Reshaping a minibinder against CyaY

The target was CyaY, an iron-sulfur cluster assembly protein from Cupriavidus metallidurans, and the starting design was a 65-residue minibinder that laid two helices across its sheet.

Target: MPPLSESEFLALASKALDQLEAAIEAAADAADADVEINRTGNVMELEFEDGSKIIVNSQAPMQELWVAAKAGGFHFRNDGSKWVDTRGGGELYAALSGYMSQQAGVTLTLK

Starting binder: SEELVLEVSKFFRGLFDAVFDGFRKLMKSGKLSGKQKDEATKLFFDSFILMNKTMQEVVEFIENN

Predicted structure:
Amino acid sequence: MPPLSESEFLALASKALDQLEAAIEAAADAADADVEINRTGNVMELEFEDGSKIIVNSQAPMQELWVAAKAGGFHFRNDGSKWVDTRGGGELYAALSGYMSQQAGVTLTLK
Amino acid sequence: SEELVLEVSKFFRGLFDAVFDGFRKLMKSGKLSGKQKDEATKLFFDSFILMNKTMQEVVEFIENN
Repeated sequence: MPPLSESEFLALASKALDQLEAAIEAAADAADADVEINRTGNVMELEFEDGSKIIVNSQAPMQELWVAAKAGGFHFRNDGSKWVDTRGGGELYAALSGYMSQQAGVTLTLK
Repeated sequence: SEELVLEVSKFFRGLFDAVFDGFRKLMKSGKLSGKQKDEATKLFFDSFILMNKTMQEVVEFIENN
């Protein structure tokens, strides 16, 4: 995928975070899980009942989404259609579903 | 400059990678109790938030000077 301008990346990333926030709310509601979402600009913070967190933020200079979870630190790049772990960890929604399920103690599936 | 912003961003990305790797190794080491693992996790996330804020401030300084 050709590199994006900064403004193109910011728009793409903002849309990705908006969509992800809605998917998280839907998955948490479907599982009756207590996940608190706090969003400030390009940073989205999830807090779980046990007090642990997941942080998702965009990083325009690298054109990545960064994820900090109990499972570790991960970076995702857009391949033109989806966000993929830069170290072979798969697609963002599948990966984040795993991270969230670990910290929520119940299965959460992002769609 | 764009080149300097990119270099600083690469530095912070590498720093985050190293910190995450160290944290995972510590958690798997067998050296921590359950309570110590909980405290280390809290400190790790607090540190990550601070590092992100610091990176944003450094990038903003470069862009404005």

On the binder's first helix, Val5, Ser9 and Lys10 covered target Pro61 and Met62, while Arg13 and Asp17 formed salt bridges with target Glu64 and Arg87. Binder Phe16 rested against target Trp66, and Phe20 against target Ala68, Gly72 and Gly73. On the second helix, Phe45, Phe48 and Ile49 covered the area around target Ile55 and Ala68, with Asn52 and Met55 reaching target Gln59.

All structures and statements about binding here come from predictions of the interface, and none was tested by experiment. Below, residues belong to the binder unless marked as the target's.

1. Tyrosine in place of Lys10 left predicted affinity about the same. Either side chain leaned on target Met62, so the ring apparently offered little over lysine's long carbon chain. The starting design remained the running best.

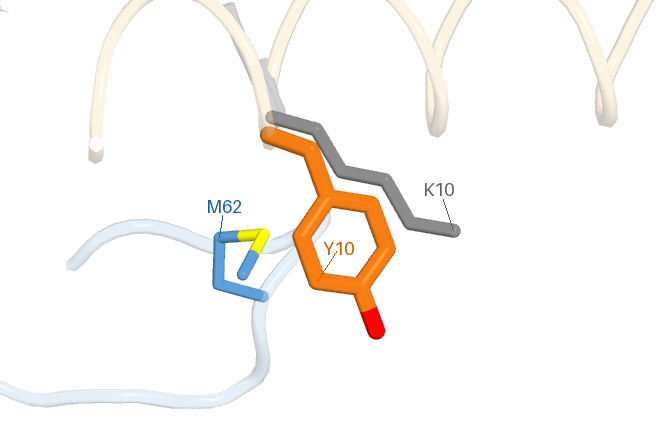
Tyrosine (orange) in place of Lys10 (gray), with target Met62 (blue). Only one of the repeated predictions is pictured each time, with dashes for its possible hydrogen bonds; a bond that most other predictions lack is treated as absent in the text.

2. Valine in place of Phe20, glutamate in place of Gly34, aspartate in place of Met55 and isoleucine in place of Val58 were together computed to be unfavorable. Val20 no longer reached target Ala68, and Asp55 lost methionine's packing against target Gln59 and Trp66. The other two positions had no lasting target contact, so lost packing was the likelier cause. The variant was dropped.

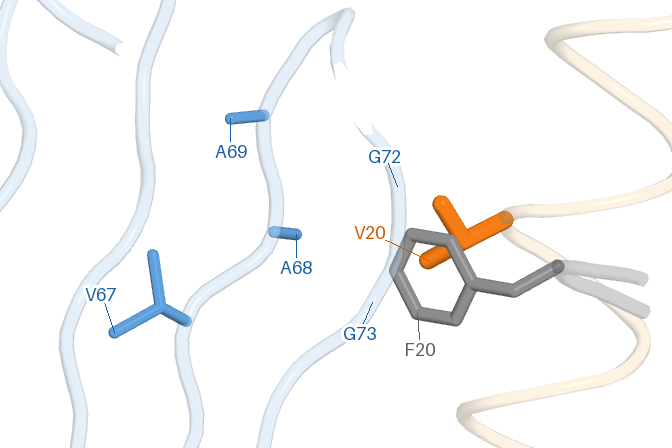
Valine in place of Phe20, with target Ala68, Gly72 and Gly73.

3. With tyrosine in place of Phe23, predicted affinity rose, and this variant became the running best. The substitution added only a hydroxyl, and both rings merely grazed target Lys70, so the contacts did not explain the gain.

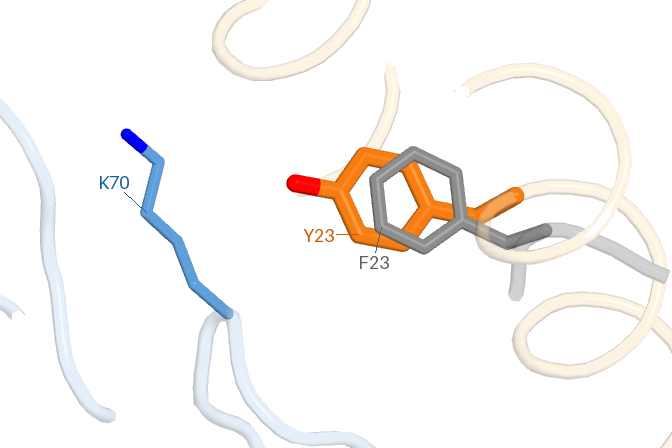
Tyrosine in place of Phe23, with target Lys70.

4. Valine in place of Phe20, phenylalanine in place of Arg24, leucine in place of Ile49 and isoleucine in place of Asn52 made little difference to predicted affinity and were not kept. Arg24's hydrogen bond to the backbone of target Lys70 and Asn52's to target Asn57 both gave way to nonpolar packing. Gains and losses may have cancelled.

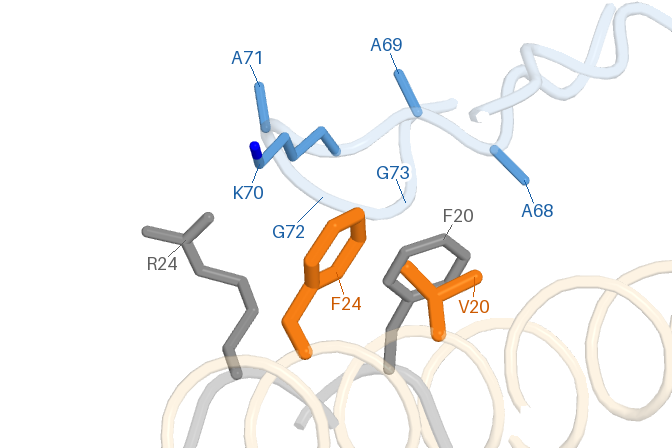
Valine in place of Phe20 and phenylalanine in place of Arg24, with target Ala68 through Gly73.

5. Tyrosine in place of Phe12, serine in place of Arg24, histidine in place of Ile49 and tyrosine in place of Asn52 were expected to reduce affinity, so the running best stood. His49 and Tyr52 added hydrogen bonds to target Glu45 and Asn42, while the bond to target Asn57 disappeared. The new bonds perhaps failed to repay the cost of taking polar groups out of water.

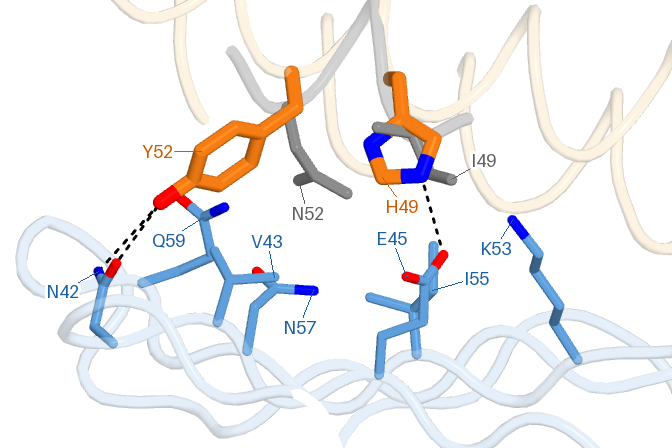
Tyrosine in place of Asn52 and histidine in place of Ile49, with target Asn42, Glu45, Ile55 and Asn57.

6. Isoleucine in place of Phe20 raised predicted affinity sharply, giving a new running best. Ile20 kept the ring's contacts with target Ala68 and Gly72, and Arg13 gained hydrogen bonds to target His75 and Thr86. Alanine and glycine leave a shallow surface, where a less bulky side chain may have let the helix settle better.

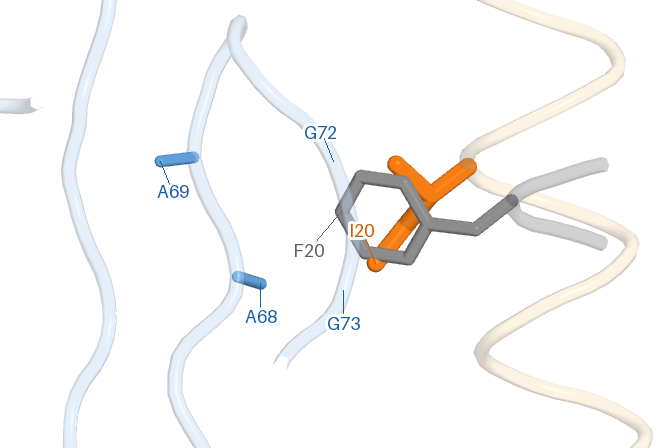
Isoleucine in place of Phe20, with target Ala68, Gly72 and Gly73.

7. Leucine in place of Arg24, valine in place of Phe48, isoleucine in place of Asn52 and lysine in place of Glu63 were computed to be favorable, and all were carried forward. Glu63 had sat near the like charge of target Glu6, whereas Lys63 formed a salt bridge with it. That plausibly helped offset the hydrogen bonds lost at positions 24 and 52 and position 48's lost contact with target Ala68, although no substitution was tested alone.

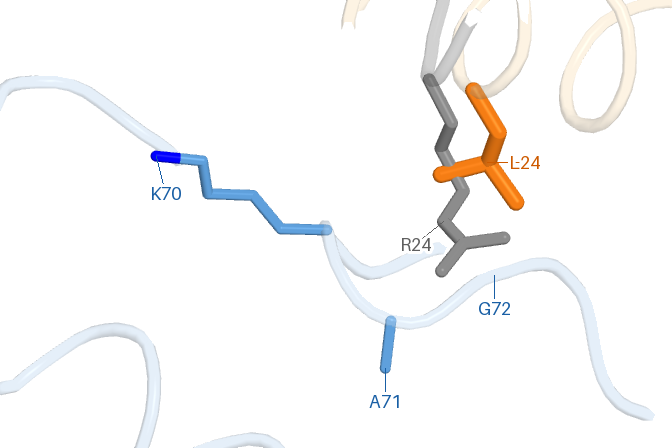
Leucine in place of Arg24, with target Lys70, Ala71 and Gly72.

8. With glutamate in place of Asp46, tryptophan in place of Val48, leucine in place of Ile52 and tyrosine in place of Met55, predicted affinity fell. Trp48, Leu52 and Tyr55 each touched more of the target, but Asp46's salt bridge to target Lys53 vanished. That loss, or crowding by the large rings, may have outweighed the added packing. None was kept.

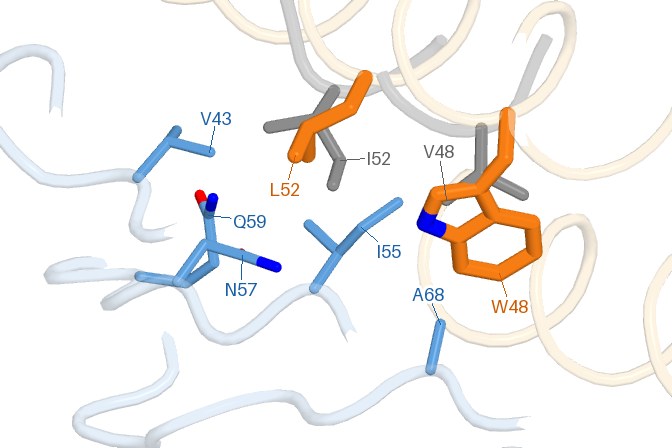
Leucine in place of Ile52 and tryptophan in place of Val48, with target Val43, Ile55, Asn57 and Ala68.

9. Methionine in place of Phe44, leucine in place of Ile49, isoleucine in place of Met51 and histidine in place of Met55 were expected to enhance affinity, and this variant took over as the running best. Where Met55 had only brushed target Trp66, His55 hydrogen-bonded to target Gln59. Leu49 preserved contacts with target Glu45 and Ile55, Met44 skimmed target Ala69, and position 51 stayed off the interface. The new bond may have contributed, but the gain belonged to the set.

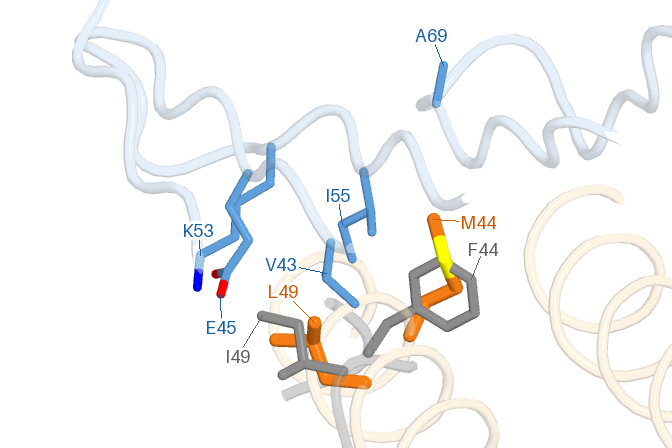
Leucine in place of Ile49 and methionine in place of Phe44, with target Glu45, Ile55 and Ala69.

10. Methionine in place of Ser1, glutamate in place of Gly34, lysine in place of Asp46 and arginine in place of Lys63 were computed to be roughly neutral and were set aside. Arg63 kept the salt bridge to target Glu6, suggesting that either positive side chain could serve. The other three positions had no stable target contact before or after.

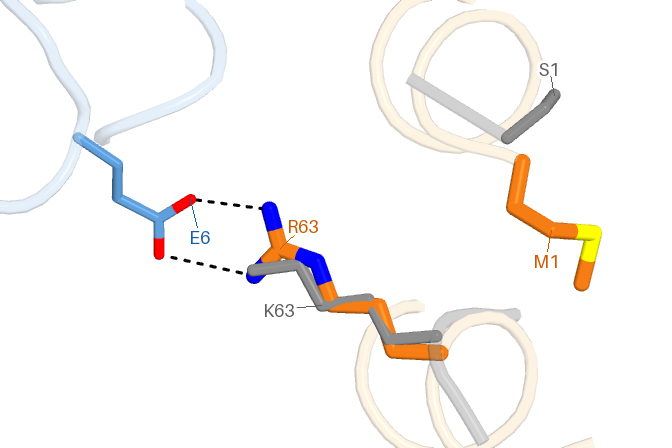
Arginine in place of Lys63 and methionine in place of Ser1, with target Glu6.

11. Isoleucine in place of Ser47 barely moved predicted affinity, and the running best stayed. Neither residue engaged the target, so the added hydrophobic surface presumably had nothing there to cover.

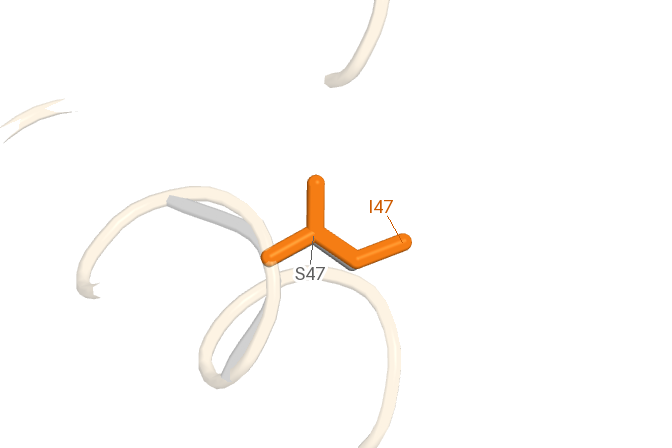
Isoleucine in place of Ser47, with no target residue near enough to draw.

12. With methionine in place of Ser1, isoleucine in place of Val5, and glutamate in place of both Lys25 and Gly34, predicted affinity held about level. Ile5 sat on target Pro61 as valine had, and the rest stayed clear of the target. Asp17 lost its salt bridge to target Arg87 without evident net cost. The variant was not retained.

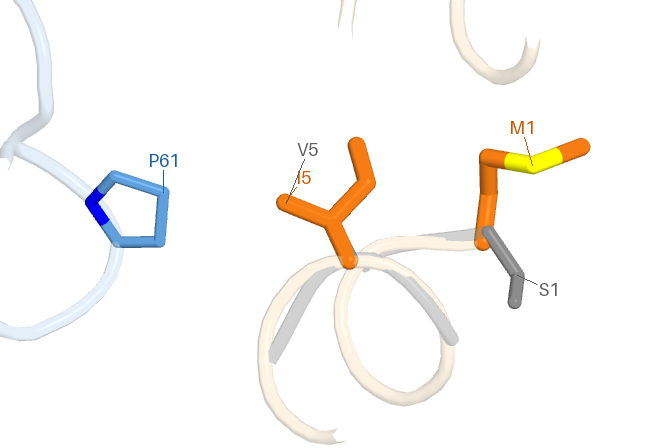
Isoleucine in place of Val5 and methionine in place of Ser1, with target Pro61.

13. Valine in place of Ile20, glutamate in place of Lys35, lysine in place of His55 and isoleucine in place of Val58 were expected to leave affinity much as it was, and were not adopted. Val20 lost target Ala68 but still covered target Gly72 and Gly73, while Lys55 maintained the hydrogen bond to target Gln59. Both seemed to do most of their predecessors' work, and the other two positions lay outside the interface.

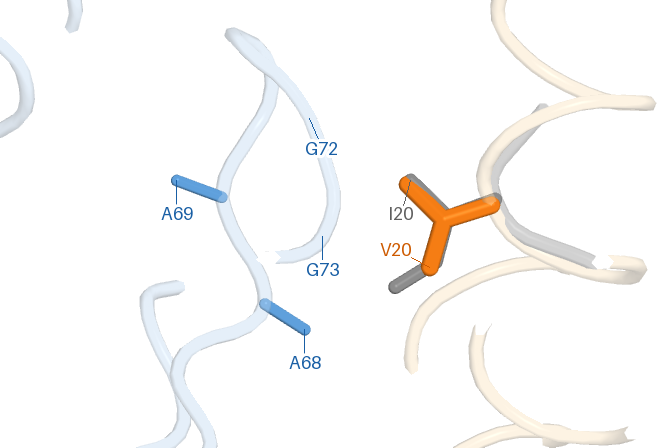
Valine in place of Ile20, with target Ala68, Gly72 and Gly73.

14. Tryptophan in place of Phe16, glutamine in place of Leu24, methionine in place of Val48 and tyrosine in place of Lys63 lowered predicted affinity and were discarded. Trp16 lost contact with target Gly73, Met48 with target Ile55, and uncharged Tyr63 gave up the salt bridge to target Glu6. Gln24's new hydrogen bonds to the backbone of target Lys70 and Ala71 apparently could not compensate.

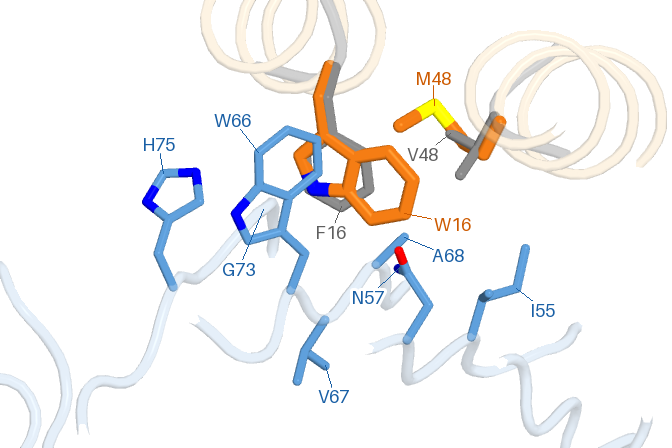
Tryptophan in place of Phe16 and methionine in place of Val48, with target Ile55, Trp66, Ala68 and Gly73.

15. Tyrosine in place of Gln56 was computed to be about neutral, leaving the running best unchanged. A hydrogen bond to target Asn42 was exchanged for one to the backbone of target Ser58, plus packing against target Val43, in what looked like an even trade.

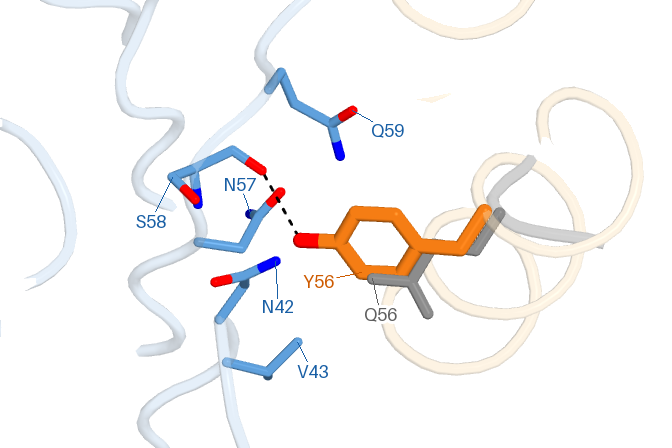
Tyrosine in place of Gln56, with target Asn42, Val43 and Ser58.

16. With methionine in place of Ile20, predicted affinity scarcely changed, so isoleucine stayed. Both covered target Ala68, Gly72 and Gly73, suggesting that this patch accepted more than one aliphatic shape.

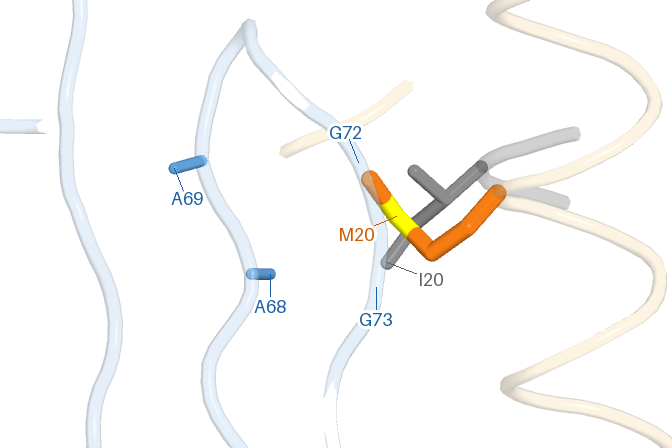
Methionine in place of Ile20, with target Ala68, Gly72 and Gly73.

The best design overall was variant 9, which also carried the substitutions from variants 3, 6 and 7. Its predicted affinity was far above that of the start, and its interface was modelled with confidence.

Final binder: SEELVLEVSKFFRGLFDAVIDGYLKLMKSGKLSGKQKDEATKLMFDSVLLIIKTHQEVVEFIKNN

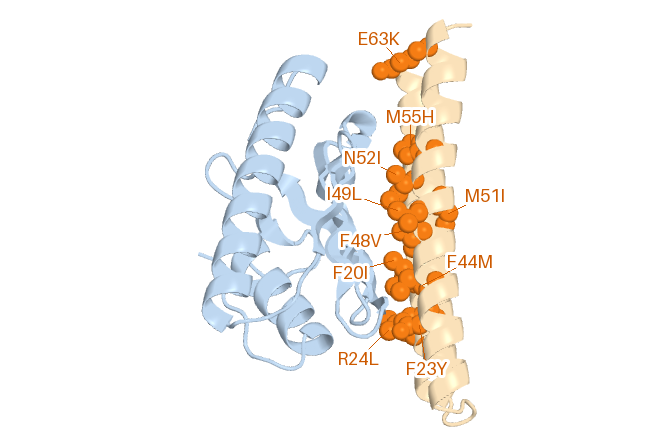
The final complex, with the target pale blue, the binder pale orange and side chains that differ from the start as orange spheres.

Against CyaY, the predictions favored a nonpolar center of moderate bulk. The clearest preference was at binder position 20, where isoleucine far outperformed phenylalanine and methionine did about as well as isoleucine. Valine, tried only in combinations, brought no gain. The best design also placed Phe16 against target Trp66, and Phe45, Val48 and Leu49 around target Ile55, flanked by Leu24 and Ile52. Tyr23 helped for reasons the contacts left unclear.

Around that center, the favored designs matched the target's polar groups: Arg13 with target Glu64, Asp17 with target His75, a hydrogen-bonding histidine or lysine at position 55 with target Gln59, and lysine or arginine at position 63 with target Glu6.

Choices to avoid, though each was judged only within a combination, included tryptophan at position 16 or 48, aspartate at 55, and glutamate or tyrosine at 63. Extra contacts did not reliably raise predicted affinity, and changes that stayed clear of the target showed no benefit of their own.